Nanobody design against hydrogenase maturation factor HypA

The target was HypA from a Calditrichota bacterium: MHEMSIAMNILDIVERTAQVNGAAAVKDIFIDVGALAGVMIPSLEFGLEVAKRNTRARLAAIHIREIEGRGRCPTCGGTFPMGFYIEPCPQCEDSYLSMTSGNELRVREIEVEKN

The starting nanobody, numbered sequentially like the target: QVQLQESGGGLVAAGGSLRLSCAASGNVSSINVMGWYRQAPGKERELVASITSGGSTNYADSVKGRFTISRDNAKNTVYLAMASLKPEDTAVYYCAANDGPTPGGGRIIFIGPDYWGQGTQVTVSS

Predicted structure:
Amino acid sequence: MHEMSIAMNILDIVERTAQVNGAAAVKDIFIDVGALAGVMIPSLEFGLEVAKRNTRARLAAIHIREIEGRGRCPTCGGTFPMGFYIEPCPQCEDSYLSMTSGNELRVREIEVEKN
Amino acid sequence: QVQLQESGGGLVAAGGSLRLSCAASGNVSSINVMGWYRQAPGKERELVASITSGGSTNYADSVKGRFTISRDNAKNTVYLAMASLKPEDTAVYYCAANDGPTPGGGRIIFIGPDYWGQGTQVTVSS
Repeated sequence: MHEMSIAMNILDIVERTAQVNGAAAVKDIFIDVGALAGVMIPSLEFGLEVAKRNTRARLAAIHIREIEGRGRCPTCGGTFPMGFYIEPCPQCEDSYLSMTSGNELRVREIEVEKN
Repeated sequence: QVQLQESGGGLVAAGGSLRLSCAASGNVSSINVMGWYRQAPGKERELVASITSGGSTNYADSVKGRFTISRDNAKNTVYLAMASLKPEDTAVYYCAANDGPTPGGGRIIFIGPDYWGQGTQVTVSS
């Protein structure tokens, strides 16, 4: 399952980060997911709830921020909402948007217990 | 859009002190965490210290007891007081910040900050 593999990788990052920083427990995990990242957020949430068991993050709250897809036209320089990987510029008939946001898939930060 | 501007870097002898500053400007009302990373040549960028708007701090083990992070919320400015500097502290130091509400109560550890400064060089000679 694509989302389950992503969830396991996220928890590997969280566990390593908590270990290096001497944290016994993770309270919160903050994640950015781009609208164009090819990730179904409900499936990722389920995968994260499974993957965090038996880790320092077993009780952590999961916070996902969805990042809007946006692109810039190389011809006119304008920026526009972008709903697809291949999307024409709405002002330029022969030009295609170059994605500037929406492909994010990352752990932004964690909150850990004091000590 | 938030801009971060570092200052205070330079050359200092081992055992010496420096104080870095980072001023945030632009849409700063939503910034909940500010902090410092550093990157030595040939190494990955690493978290040095962070501080929340409520004053909770976090430090890398390598700098505990020598570095102090502080924050002036009215000026949207974060400071890193560096003492007992060692040659291994030589790096480019980057200011970093995240948006959003502070959850409260705990230490925040950056992994991928929303905003970065341009960096300031700190060089510690032996």

All structures and changes in binding were predicted by computation, and none was confirmed by measurement.

Round 1. Owing to R107P, the complex was predicted to strengthen. The starting design had no reliable placement on the target, whereas P107, in CDR3, formed a main-chain hydrogen bond with target V112. Proline may have helped by restricting the loop's flexibility. This variant became the current lead.

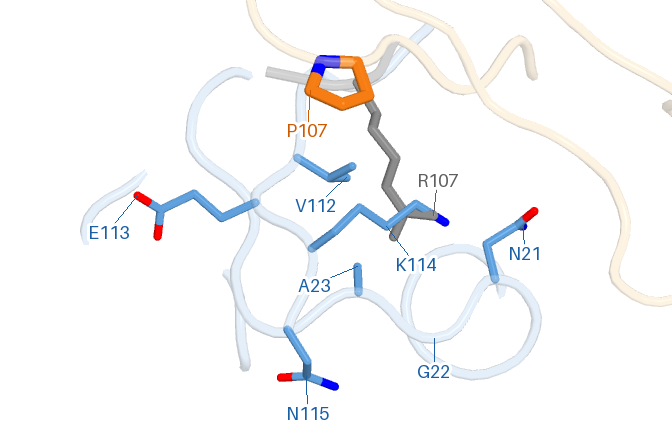
R107P near target N21, A23, V112 and K114, with the old side chain gray, the new one orange and target residues blue. In every panel, a dashed line is a polar contact in that particular model; a bond that most other predictions lack is treated as absent in the text.

Round 2. With G112N in CDR3, binding was expected to increase greatly, and the substitution was kept. Glycine had hydrogen-bonded through its backbone to target R106 and R108. Asparagine retained the R108 bond, rested against R106 and bonded to the backbone of target V107. Its amide probably helped fasten the loop to this strand.

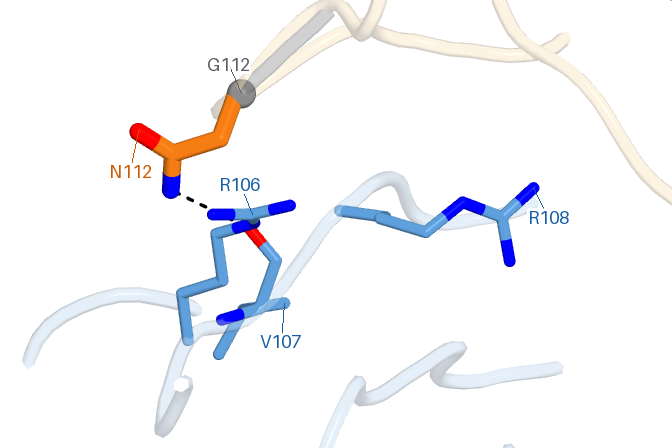
G112N with target R106, V107 and R108.

Round 3. The prediction for G106R+D114S, both in CDR3, was a loss in affinity. Arginine kept glycine's backbone bond to target E111 but brought positive charge near target K27. Serine escaped a like-charge approach to target D32 but surrendered the salt bridge to target R65, which binder D99 took up. Binder P103 also left target F30. Either substitution could have been responsible, and neither was retained.

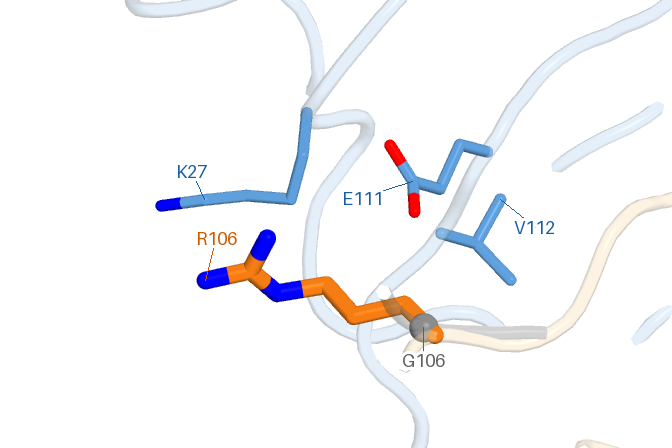
G106R with target K27, E111 and V112.

Round 4. Put simply, D99N+G106R made the modelled binder stick less tightly than the current lead. In CDR3, N99 preserved aspartate's backbone bond to target R108. R106 of the binder kept the bond to target E111 and leaned on target K27, E111 and V112. These contacts did not explain the decline, although G106R was common to this round and the previous one.

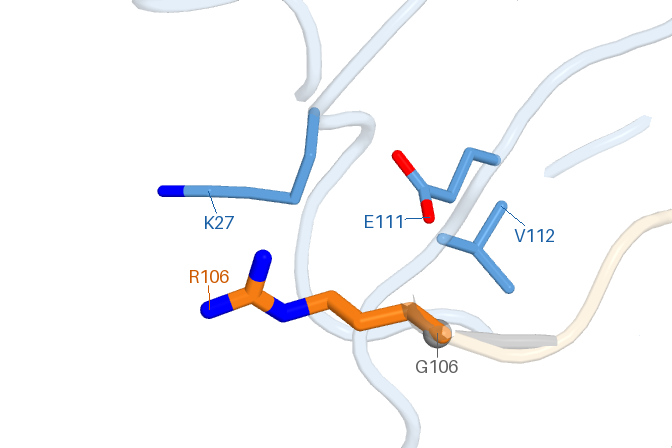
G106R beside target K27, E111 and V112.

Round 5. Engineered into the current lead, P107I loosened predicted binding. Isoleucine maintained the main-chain bond with target V112 and added contact with V112 and target K114, but binder P103 lost its hold on target F30. Proline's constraint on the loop may have mattered more than extra hydrophobic surface, and proline stayed.

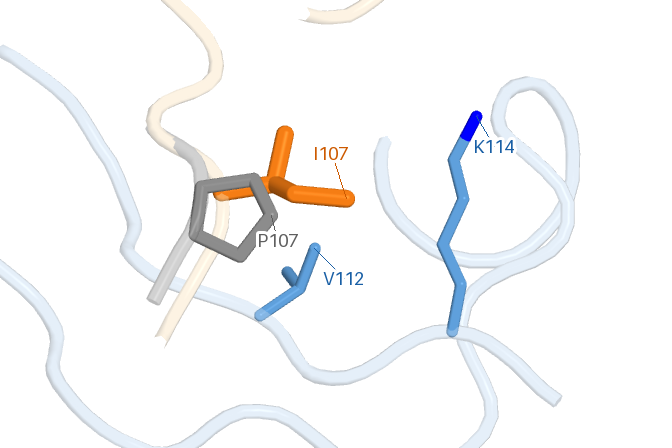
P107I with target V112 and K114.

Round 6. Owing to G106D+P107Y, the computed complex weakened. Both backbone bonds survived, tyrosine lay against target V112 and K114, and binder I111 gained contact with target I110. However, D106 placed a carboxylate near target E111. Repulsion, the removal of proline or both could have outweighed the added packing.

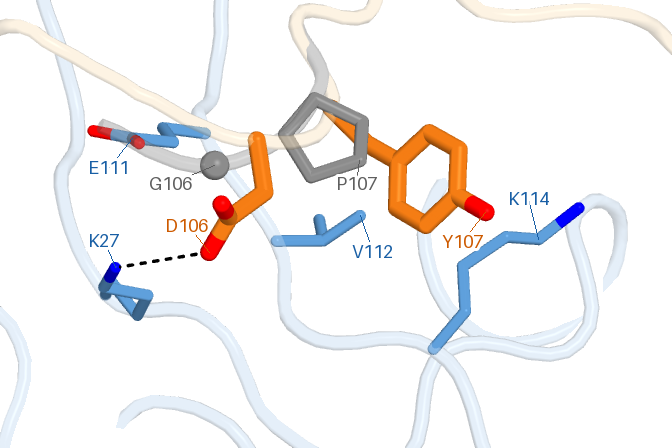
G106D+P107Y with target K27, E111, V112 and K114.

Round 7. Once N58Y+D99T was introduced, binding was expected to increase, and this became the current lead. In CDR2, N58 had hydrogen-bonded to target K114, while tyrosine both bonded to and lay against target N21. T99 exchanged the backbone bond to target R108 for backbone and side-chain bonds to target R65. Binder G104 gained a bond to target E111, and binder K64 no longer sat near the like-charged target K114. The benefit could not be divided between the substitutions.

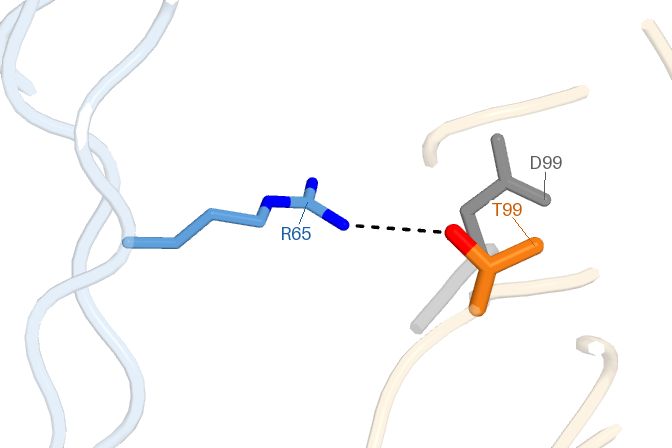
D99T with target R65.

Round 8. The prediction for Y58D+N112G was a large loss in affinity. These substitutions removed the ring that met target N21 and the amide that bonded to target V107, and the binder could no longer be placed reliably. The result agreed with round 2, but Y58D may have contributed too. The current lead stood.

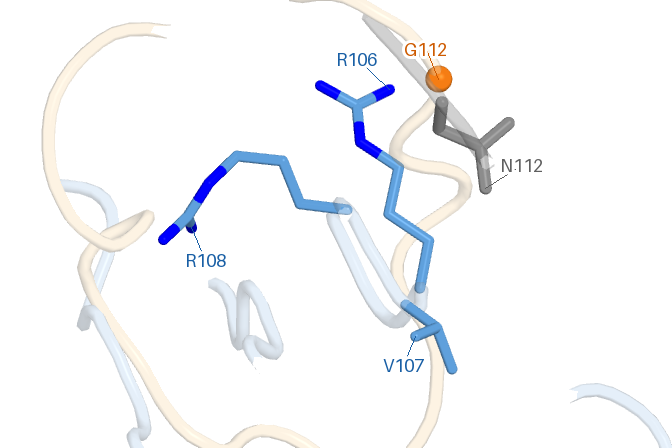
N112G, laid onto the earlier design's pose, with target R106, V107 and R108.

Round 9. In short, P103G left the binder predicted to stick about as well as before. Proline in CDR3 had rested on target F30, whereas glycine only grazed target D28, F30 and E111. The F30 contact therefore seemed dispensable, making its loss a weak explanation for rounds 3 and 5. The substitution was not adopted here.

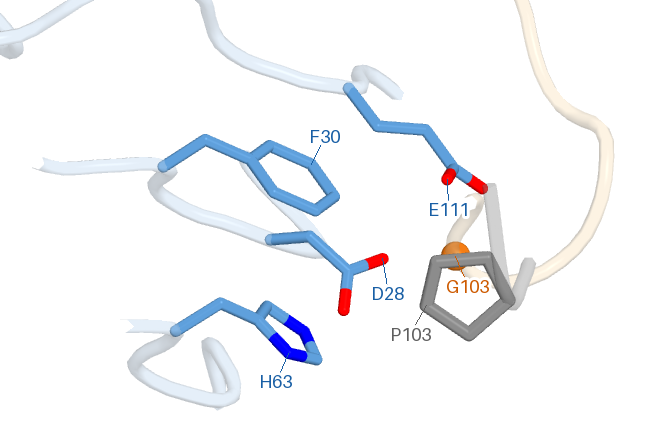
P103G with target D28, F30, H63 and E111.

Round 10. Built into the current lead, S29F+S56T+G106R loosened modelled binding. Neither F29 in CDR1 nor T56 in CDR2 engaged the target steadily, and the serines had offered little. Arginine formed a salt bridge with target D28, but binder positions 105 and 106 both lost their backbone bonds to target E111. The new charge pair may not have repaid that disruption.

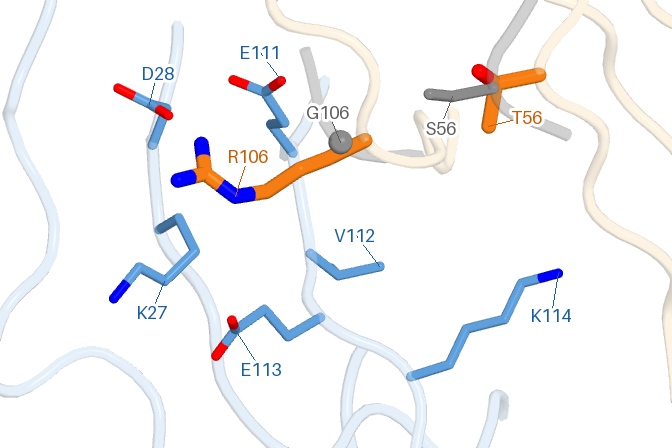
G106R+S56T with target K27, D28, E111, V112 and K114.

Round 11. Owing to S56P+Y58P+G106D, the complex was predicted to weaken sharply. P56 made no lasting contact, and P58 gave up tyrosine's grip on target N21. D106 formed a salt bridge with target K27 but lost the backbone bond to target E111 and sat near its negative charge. Binder T99 also released target R65. The prolines may have distorted CDR2, though no single cause was isolated.

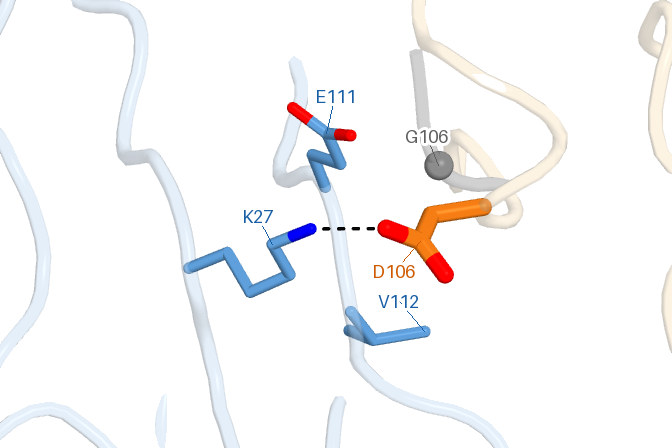
G106D with target K27, E111 and V112.

Round 12. With N32H+T102G+P103G, binding was expected to increase, and all three were carried forward. In CDR1, N32 had only brushed target E109, whereas histidine lay against it and formed a hydrogen bond. The CDR3 glycines made only faint contact around target F30, and binder T99 lost its side-chain bond to target R65. Since P103G alone had been neutral, histidine was a plausible contributor, but T102G or the combination could also have mattered.

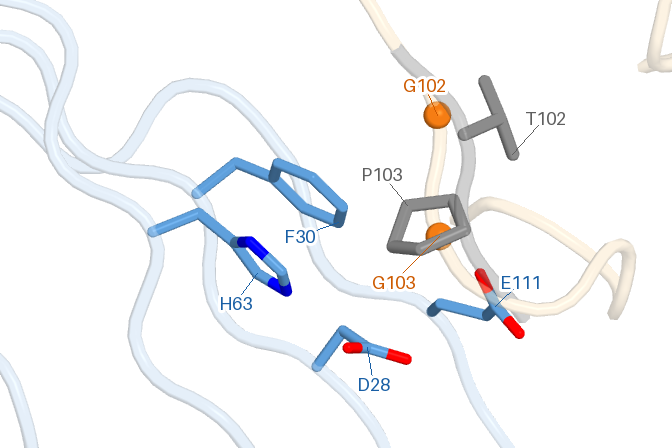
T102G+P103G with target D28, F30, H63 and E111.

Round 13. The prediction for P101I+G104A+P107I, all in CDR3, was a loss in affinity. I101 gained a backbone bond to target R108, as did binder G103 to target E109. A104 and I107 kept their predecessors' contacts. The contacts thus did not account for the outcome, though removing prolines may have loosened the loop, consistent with round 5.

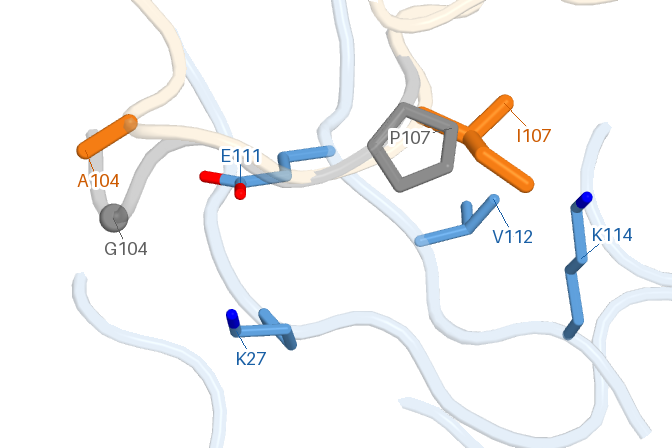
G104A+P107I with target K27, E111, V112 and K114.

Round 14. Put simply, N98K+N112F made the modelled binder stick far less tightly. In CDR3, lysine turned asparagine's hydrogen bond with target E109 into a salt bridge, but approached the positive target R108. Phenylalanine still touched target R106 but had no polar group for the backbone of target V107. Binder T99 lost target R65, and binder I111 left target I13. Both asparagines stayed in the current lead.

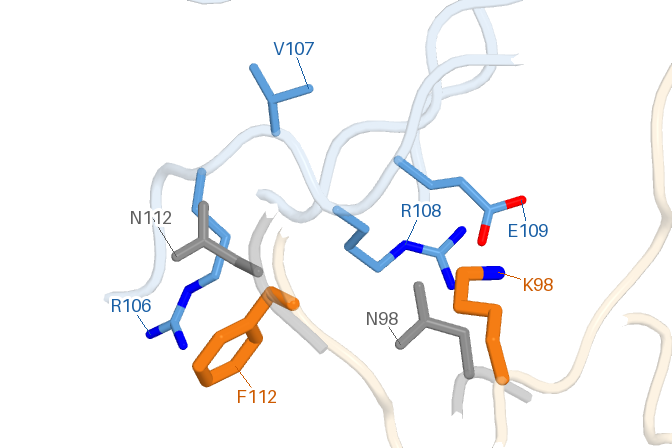
N98K+N112F with target R106, V107, R108 and E109.

Round 15. Engineered into the current lead, G106K+I109H greatly loosened predicted binding. In CDR3, I109 had nestled against target N21, I110 and V112 and paired its backbone with I110, while histidine hardly reached the strand. K106 exchanged the bond to target E111 for one to V112. Binder T99 and I111 again lost target R65 and I13. A polar ring probably suited this largely hydrophobic patch poorly, although the lysine may have shared the blame.

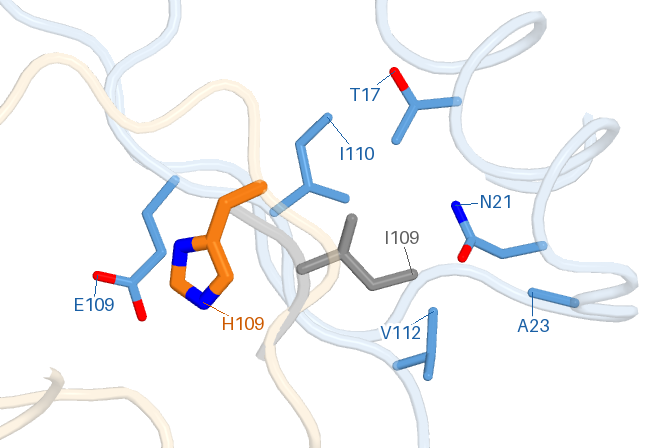
I109H with target T17, N21, A23, E109, I110 and V112.

Round 16. Owing to G106A, the computed complex weakened. Alanine kept the backbone bond to target E111 and added contact with it, but neighbouring binder P107 lost its packing against target V112. Even a methyl group was unfavorable, suggesting that the loop needed glycine's small size or backbone freedom. That inference also fitted the arginine, aspartate and lysine variants.

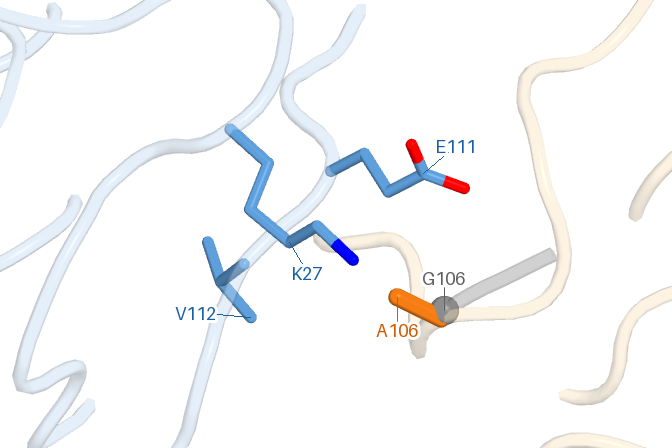
G106A with target K27, E111 and V112.

The best design overall came from round 12 and carried N32H+N58Y+D99T+T102G+P103G+R107P+G112N. It had a confidently modelled interface and was predicted to bind far better than the start.

Its sequence was: QVQLQESGGGLVAAGGSLRLSCAASGNVSSIHVMGWYRQAPGKERELVASITSGGSTYYADSVKGRFTISRDNAKNTVYLAMASLKPEDTAVYYCAANTGPGGGGGPIIFINPDYWGQGTQVTVSS

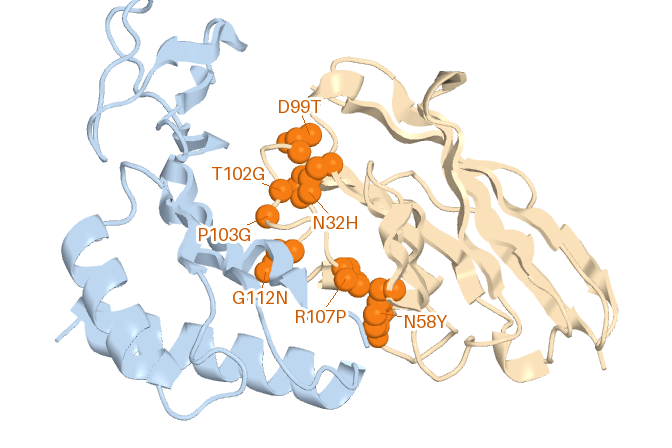
The whole final complex, with the target pale blue, the binder pale orange and side chains that differ from the start as orange spheres.

The predictions favored a CDR3 that paired its backbone with the target strand from R106 to V112. Within the binder, they favored glycine at 106, proline at 107 and asparagine at 112, each supported by a single substitution. Binder I109 and I111 supplied hydrophobic side chains, reaching target I110 and V112, and I13, T17 and V107, respectively, while the glycines at 104 to 106 offered their backbone to target E111.

Around that core, with support only from combined substitutions, the predictions favored binder Y58 against target N21, the hydrogen-bonding H32 and N98 at target E109, and T99 and the acidic D114 at target R65. They disfavored every side chain tried at binder 106, replacement of P107, and designs that lost the amide at 112 or the isoleucine at 109. A new salt bridge was not enough when the surrounding hydrogen bonds and packing were lost.